How a nanobody meets a pentatricopeptide repeat protein: questions and answers, swap by swap

The target is a pentatricopeptide repeat-containing protein from the bramble Rubus argutus, possibly just one domain of it. Proteins of this family are built from repeated pairs of helices and typically bind RNA. The binder is a nanobody, whose three variable loops (CDR1, CDR2 and CDR3) sit on a constant framework.

The site lies mostly on the target's helices. Its center is nonpolar: V11, V15, L16, M19 and F20, with M28 and L32 nearby. Polar and charged groups surround this patch, among them T12, N14, Q18, N46, the acidic E22 and E35, and the basic K49. The loop residues C6, K7, A8 and S80 complete it.

Every structure here is a model, and every effect on binding is a computed interface score, not a laboratory result. Residues are numbered in order along each chain.

Target sequence: MKDLDCKANTVTYNVLMQMFAESKSTDMVLKLKKEMDENEVEPNGNTYKVLISMYCAMGHWNNAYKFCREMIEEKCLKPSMPVYEMVLKQLRKAGQLRKHEELVETMVDRGFATRPLAV

Starting nanobody: DVQLVESGGGLVQPGGSLRLSCAASGRTISNDAMGWFRQAPGKEREFVVAILRNFIFPDAVSLEGRFTISRDNAKNTVYLQINSLRPEDTAVYYCASVNRVPNGGDSDDDFISYWGQGTLVTVSS

In silico complex, binder last:
Amino acid sequence: MKDLDCKANTVTYNVLMQMFAESKSTDMVLKLKKEMDENEVEPNGNTYKVLISMYCAMGHWNNAYKFCREMIEEKCLKPSMPVYEMVLKQLRKAGQLRKHEELVETMVDRGFATRPLAV
Amino acid sequence: DVQLVESGGGLVQPGGSLRLSCAASGRTISNDAMGWFRQAPGKEREFVVAILRNFIFPDAVSLEGRFTISRDNAKNTVYLQINSLRPEDTAVYYCASVNRVPNGGDSDDDFISYWGQGTLVTVSS
């Protein structure tokens, strides 16, 4: 069996994307994500964690929301609770209450989270 | 206490070669992504090359064949061989590592990174 390290896999892309995210090379992060998709390497939860965390750190709520929706709706992946809460926090800070509720509704409808009880 | 220490920089003439070293202490880097970056005076830091296991990014064609990364796991060290040096290669060269820490269950992986202090390469005419 050939060593899987001879080809870029999901872990390879995730670690390199993390390296570029920490160096604030946003364009390179997106270039790697595009290359990943073009080479049919499947993104996973950690792929989206890197993307969403980067945009949240930049205060770019729209991109963070977009990738969170892509993760759920296009890739059928469950965001971890820290990732989900990070996006909700960014939406609240940006005054995006409608998108905040839409994301909560999506997560509840998918069985990924429970809705807090309102009093 | 993880440290990355670059060495091997110096003054060289155009067309010359240098081999930079990045020695790691405090952790074994054999499974880390290891990268070289550089920052020329007055410019933003730019990526040069990275290695993770046997995967090298970007490929050699993008580097004009002048930059070769390698790793010696027995010495816990990563190298950057720079050939056919040009004045525009003058920069401080930095080594970086990113370690993936797998988590089980519903948890995301953690990523931990380290950066060296850099080593200066000066190419004069």

In the starting model, CDR2 residues L52, F55 and F57 cover nonpolar parts of the target, as do V98 and F111 of CDR3. D108, D109 and D110, also in CDR3, face the target's K49, N46 and S80. The starting design is the first template. Each round changes the current template, and a variant replaces it only if its predicted binding is better.

1. Up, down, or flat: predicted binding after R100→V in CDR3? Up. V100 joins the template. R100 packs on the target's V11 and V15, while V100 makes only light contact with V15 and N46. Elsewhere, the binder's W115 gains a hydrogen bond to E22, and F55 stops packing on T12. An uncharged side chain may suit this nonpolar spot better than arginine, though the contacts alone don't account for the gain.

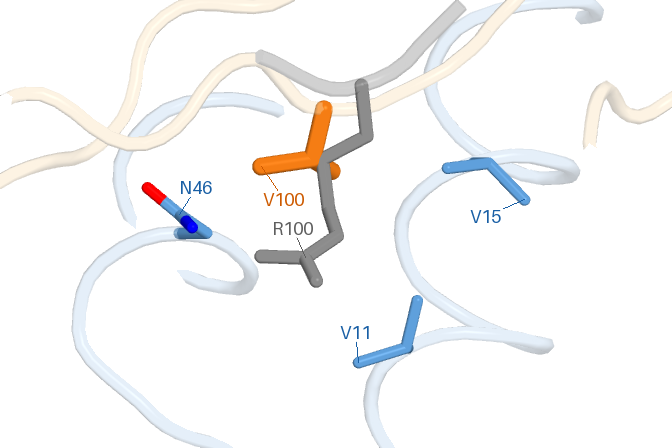
R100→V in close-up, with the old side chain gray, the new one orange, and the target's V11, V15 and N46 blue. Only one of the repeated predictions is pictured each time, with dashes for its possible hydrogen bonds; the text follows the consensus of the predictions, so the two can differ.

2. Classify the variant with F57→Y in CDR2 and N99→R, V100→I and D109→G in CDR3 as affinity-enhancing, affinity-reducing, or neutral toward the target. Affinity-enhancing, by prediction, and all four swaps are carried forward. Y57 still packs on the target's F20 and L32, and adds L16 along with packing and a hydrogen bond to E35. It gives up M1 and M28. I100 packs on V15, R99 touches V15 as lightly as N99 did, and G109 keeps its backbone hydrogen bonds to N46 and K49. Tyrosine's hydroxyl probably helps beside acidic E35, but the swaps came together, so none can claim the gain.

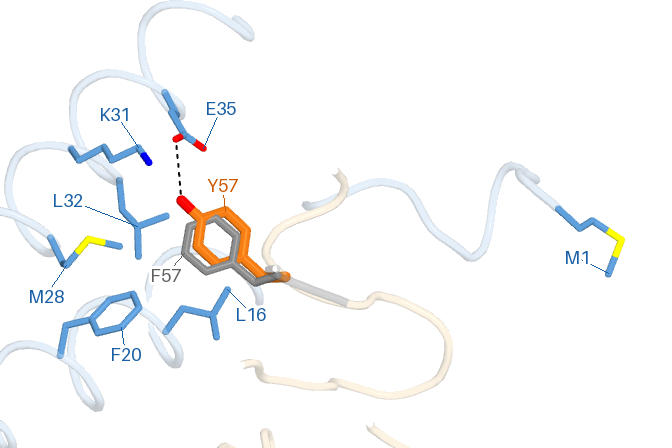
F57→Y in close-up, with the target's M1, L16, F20, M28, K31, L32 and E35.

3. Could you be kind and say whether, after F55→L in CDR2 and R99→G, D108→E and G109→E in CDR3, the binder is expected to attach to the target better than before? No, it is predicted to attach less well, and the template stays. F55 packs on the target's C6, A8 and T12, but L55 keeps only A8. D108 bonds to the backbone of G45 and N46, whereas E108 turns to S80. G99 loses a slight touch on V15, and E109 keeps the backbone hydrogen bonds. Leucine's smaller, non-aromatic surface may be part of the cost, but the round can't separate the four swaps.

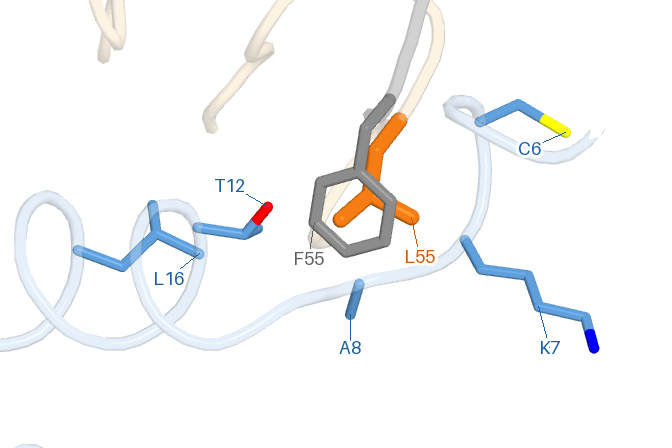
F55→L in close-up, with the target's C6, K7, A8, T12 and L16.

4. Assuming the F111→L variant, a single CDR3 swap, were built, would it beat the template at binding the target? Probably not; the prediction has it falling short, so F111 remains. L111 still packs on the target's N14, V15, Q18 and N46, but no longer on V50. D108 also loses its side-chain contacts with N46. With only one swap made, the drop belongs to it, and the loss of a broad aromatic ring is a likely reason.

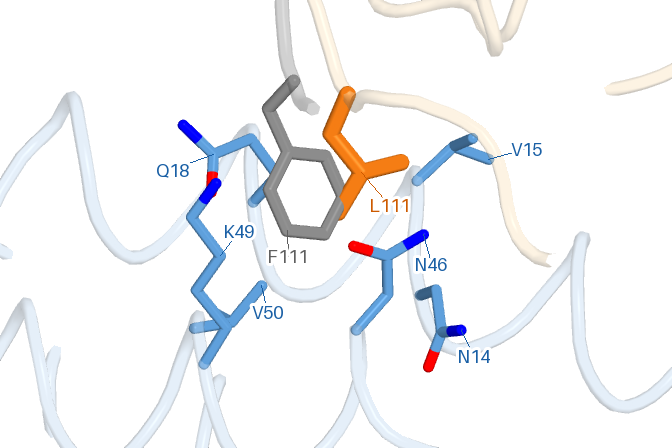
F111→L in close-up, with the target's N14, V15, Q18, N46, K49 and V50.

5. Pick the right word for the predicted binding of the variant with A96→V, I100→V, D108→L and F111→Y, all in CDR3: stronger or weaker? Weaker, and by a large margin; the template is unchanged. V96 gains packing on the target's M19, and Y111 gains a hydrogen bond to N14 but loses V50. V100 has no steady contact where I100 packed on V15. L108 still packs on G45 and N46 but loses the side-chain hydrogen bonds to their backbone, which leucine cannot make. W115 also drops its hydrogen bond to E22. Which swap does the most harm remains open.

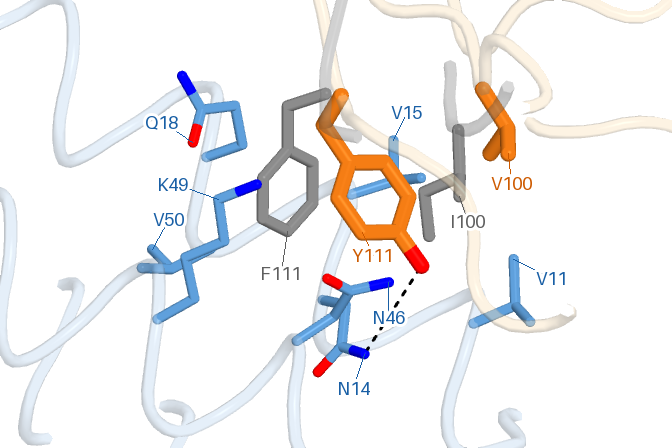
F111→Y and I100→V in close-up, with the target's V11, N14, V15, Q18, N46, K49 and V50.

6. Up, down, or flat: predicted binding after G35→T in CDR1 and S113→A in CDR3? Down, and far down, so neither swap is kept. T35 packs on the target's M19, which G35 only grazes. S113 has a hydrogen bond to E22, and A113 merely touches that residue. W115 loses its own hydrogen bond to E22, and Y57 stops packing on F20. Alanine has no polar group to offer acidic E22, a plausible part of the loss, but G35→T may contribute too.

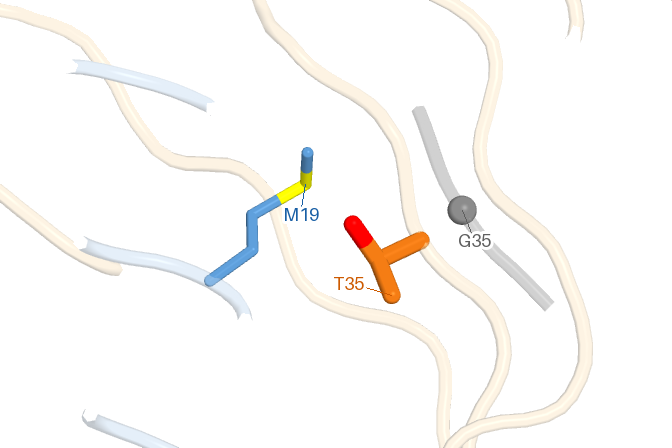
G35→T in close-up, with the target's M19.

7. Classify the V98→T variant, a single CDR3 swap, as affinity-enhancing, affinity-reducing, or neutral toward the target. Affinity-reducing, by prediction; V98 stays. T98 packs on the same target residues as V98: V15, Q18 and M19. Nearby, D108 trades its bonds with G45 and N46 for contacts with K49 and S80, and F55 gains L16. As the direct contacts match, the likelier reason is polarity: threonine puts a hydroxyl against largely nonpolar neighbors.

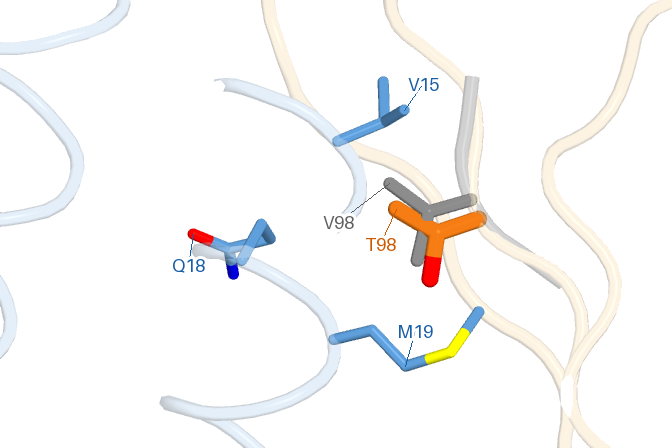
V98→T in close-up, with the target's V15, Q18 and M19.

8. Could you be kind and say whether, after L52→E in CDR2 and R99→N in CDR3, the binder is expected to attach to the target better than before? Yes, better by prediction, and both swaps enter the template. L52 packs on the target's T12; E52 does the same and adds a hydrogen bond to it. N99 touches V15 as lightly as R99 did. D108 loses its hydrogen bonds with G45 and N46. A polar side chain plausibly suits T12's hydroxyl, though R99→N may share in the gain.

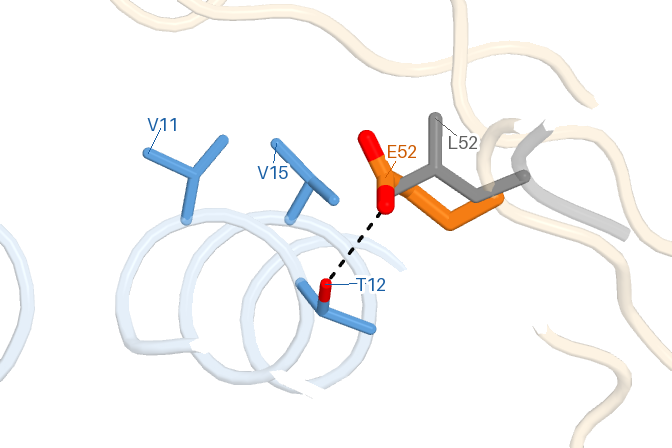
L52→E in close-up, with the target's V11, T12 and V15.

9. Assuming the variant with E52→K and N54→E in CDR2 and D106→G and D108→E in CDR3 were built, would it beat the template at binding the target? Probably not; they are predicted to be even, and the template stands. K52 packs on the target's T12 and V15 but loses the hydrogen bond to T12. E54 moves from C6 to D5, another acid and so a doubtful neighbor. E108 packs on G45, K49 and S80 and hydrogen-bonds to S80. G106 loses a faint touch on P82, and Y57 no longer packs on L16. Gains and losses may cancel here.

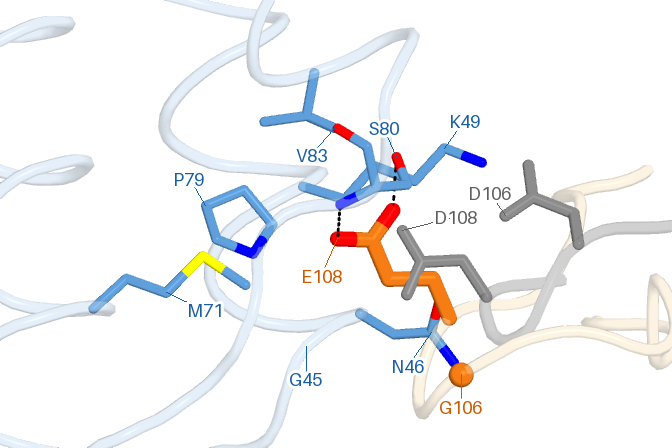
D108→E and D106→G in close-up, with the target's G45, N46, K49, M71, P79, S80 and V83.

10. Pick the right word for the predicted binding of the variant with I100→G and D108→L in CDR3: stronger or weaker? Weaker, by a wide margin, and the template is kept. I100 packs on the target's V15 and N46, while D108 packs on K49 and hydrogen-bonds to S80. For the variant, the model can't place the binder with any certainty, so its new contacts can't be read. Glycine has no side chain to fill I100's place, and leucine cannot pair with K49's charge. Either could matter.

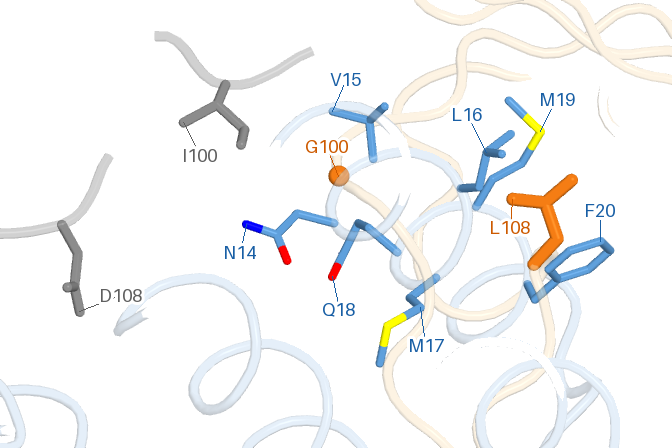
D108→L and I100→G in close-up, laid onto the earlier design's pose, with the target's N14, V15, L16, M17, Q18, M19 and F20.

11. Up, down, or flat: predicted binding after D108→S and S113→H in CDR3? Down, so both residues revert. S108 only skims the target's N46, giving up K49 and S80. H113 packs on E22 but lacks S113's hydrogen bond, and W115 loses both its hydrogen bond to E22 and its packing there. E52 gains packing on V15. The bulkier histidine may disturb the contacts around E22, but the paired swaps leave that unproven.

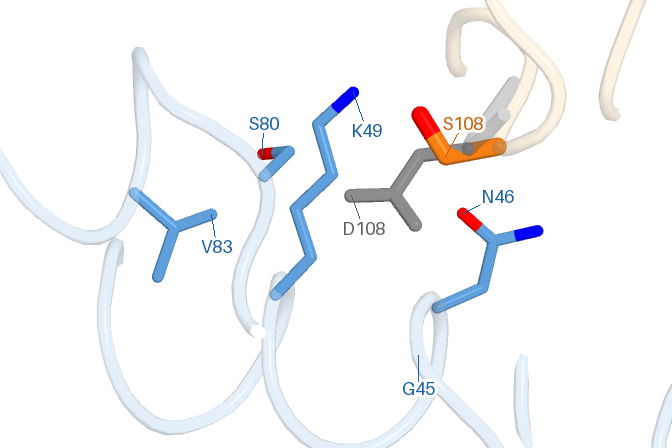
D108→S in close-up, with the target's G45, N46, K49, S80 and V83.

12. Classify the D108→G variant, a single CDR3 swap, as affinity-enhancing, affinity-reducing, or neutral toward the target. Neutral, by prediction, and D108 stays in the template. G108 loses the packing on the target's K49 and the hydrogen bond to S80, keeping a slight touch on N46. The neighboring G109 also loses its backbone hydrogen bond to K49. Since removing the side chain costs so little, D108's contacts probably add little on balance.

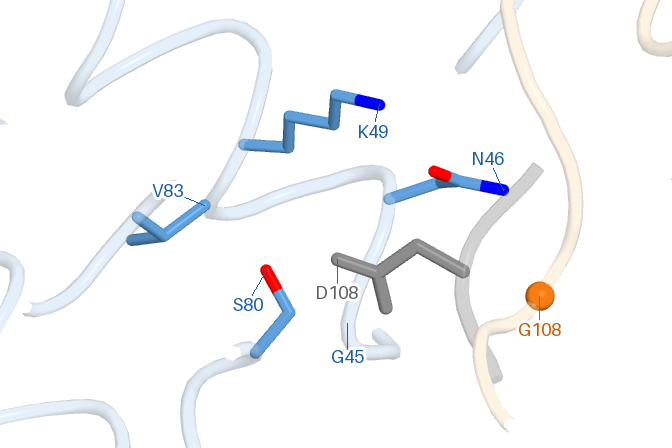
D108→G in close-up, with the target's G45, N46, K49, S80 and V83.

13. Could you be kind and say whether, after I100→L in CDR3, the binder is expected to attach to the target better than before? No, about as before, and I100 is retained. I100 packs on the target's V15 and N46; L100 keeps N46 but not V15. The two side chains are alike in size and both nonpolar, which may be why the prediction hardly moves.

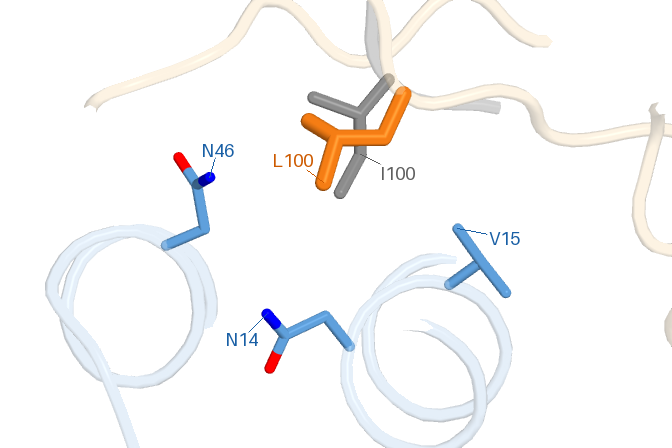
I100→L in close-up, with the target's N14, V15 and N46.

14. Assuming the F111→Y variant, this time a lone CDR3 swap, were built, would it beat the template at binding the target? Probably not; the two are predicted to be even, and F111 stays. Y111 packs on the target's N14, Q18, N46 and V50 and hydrogen-bonds to the backbone of N46, but loses V15. D108 gains a salt bridge with K49. Tyrosine keeps the aromatic ring, which may be what this position needs most.

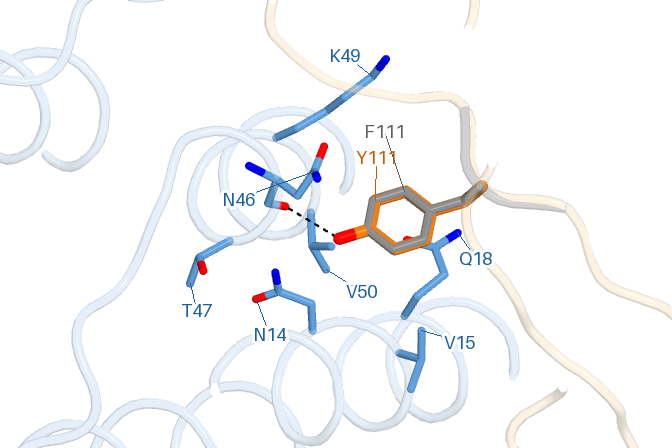
F111→Y in close-up, with the target's N14, V15, Q18, N46, T47, K49 and V50.

15. Pick the right word for the predicted binding of the S113→Y variant, a single CDR3 swap: stronger or weaker? Weaker, so S113 is kept. Y113 holds the hydrogen bond to the target's E22 and adds packing on it, yet W115 loses both its hydrogen bond to E22 and its packing there. The much larger side chain may be crowding out W115.

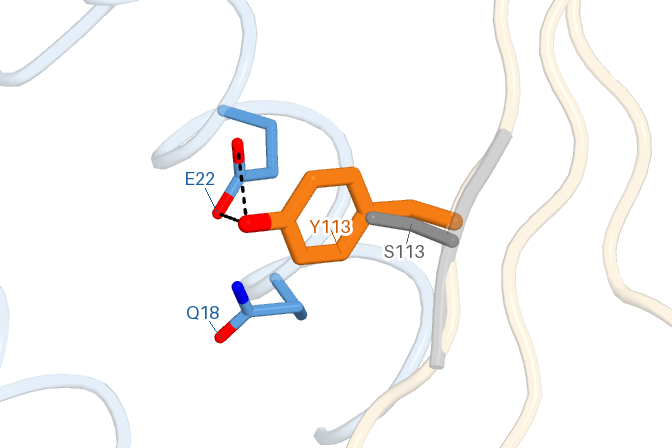
S113→Y in close-up, with the target's Q18 and E22.

The best design is therefore the template set in round 8, predicted to bind far better than the starting nanobody. It differs from the start by L52→E, F57→Y, R100→I and D109→G; position 99 is back to its original asparagine.

Final nanobody: DVQLVESGGGLVQPGGSLRLSCAASGRTISNDAMGWFRQAPGKEREFVVAIERNFIYPDAVSLEGRFTISRDNAKNTVYLQINSLRPEDTAVYYCASVNIVPNGGDSDGDFISYWGQGTLVTVSS

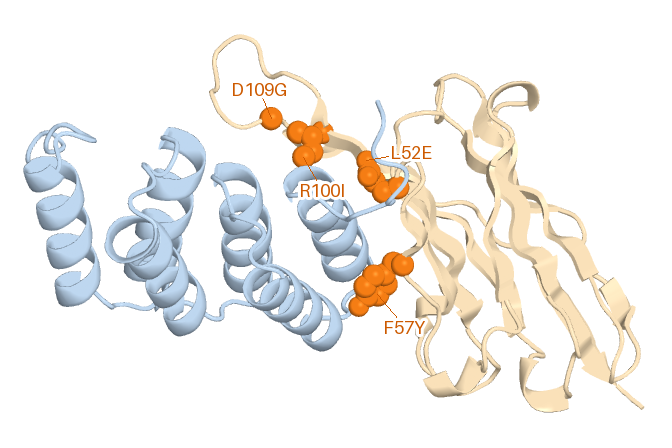
The whole final complex, with the target pale blue, the binder pale orange, and the side chains that differ from the start shown as orange spheres.

What does this target want from a binder? The predictions favor a nonpolar center with polar contacts around it. Position 98 favors valine over threonine against V15, Q18 and M19. Position 111 favors an aromatic ring: phenylalanine and tyrosine come out even, and leucine falls short. Position 100 favors a nonpolar side chain over arginine, with isoleucine and leucine level; glycine appears only in a failing pair.

At the edge, position 113 favors a small serine beside E22. Tyrosine does worse alone, and alanine and histidine do worse in company, each time with W115 losing contact with E22. Tyrosine at 57, near E35, and glutamate at 52, near T12, both arrive in improving groups, so their credit is shared. Lysine at 52 sits in a group that breaks even, so a negative charge there is not clearly required.

Position 108 is more forgiving than its contacts suggest, since glycine alone changes little. Leucine there is best avoided, though it was tried only alongside other swaps. The same caution applies to leucine at 55 and threonine at 35.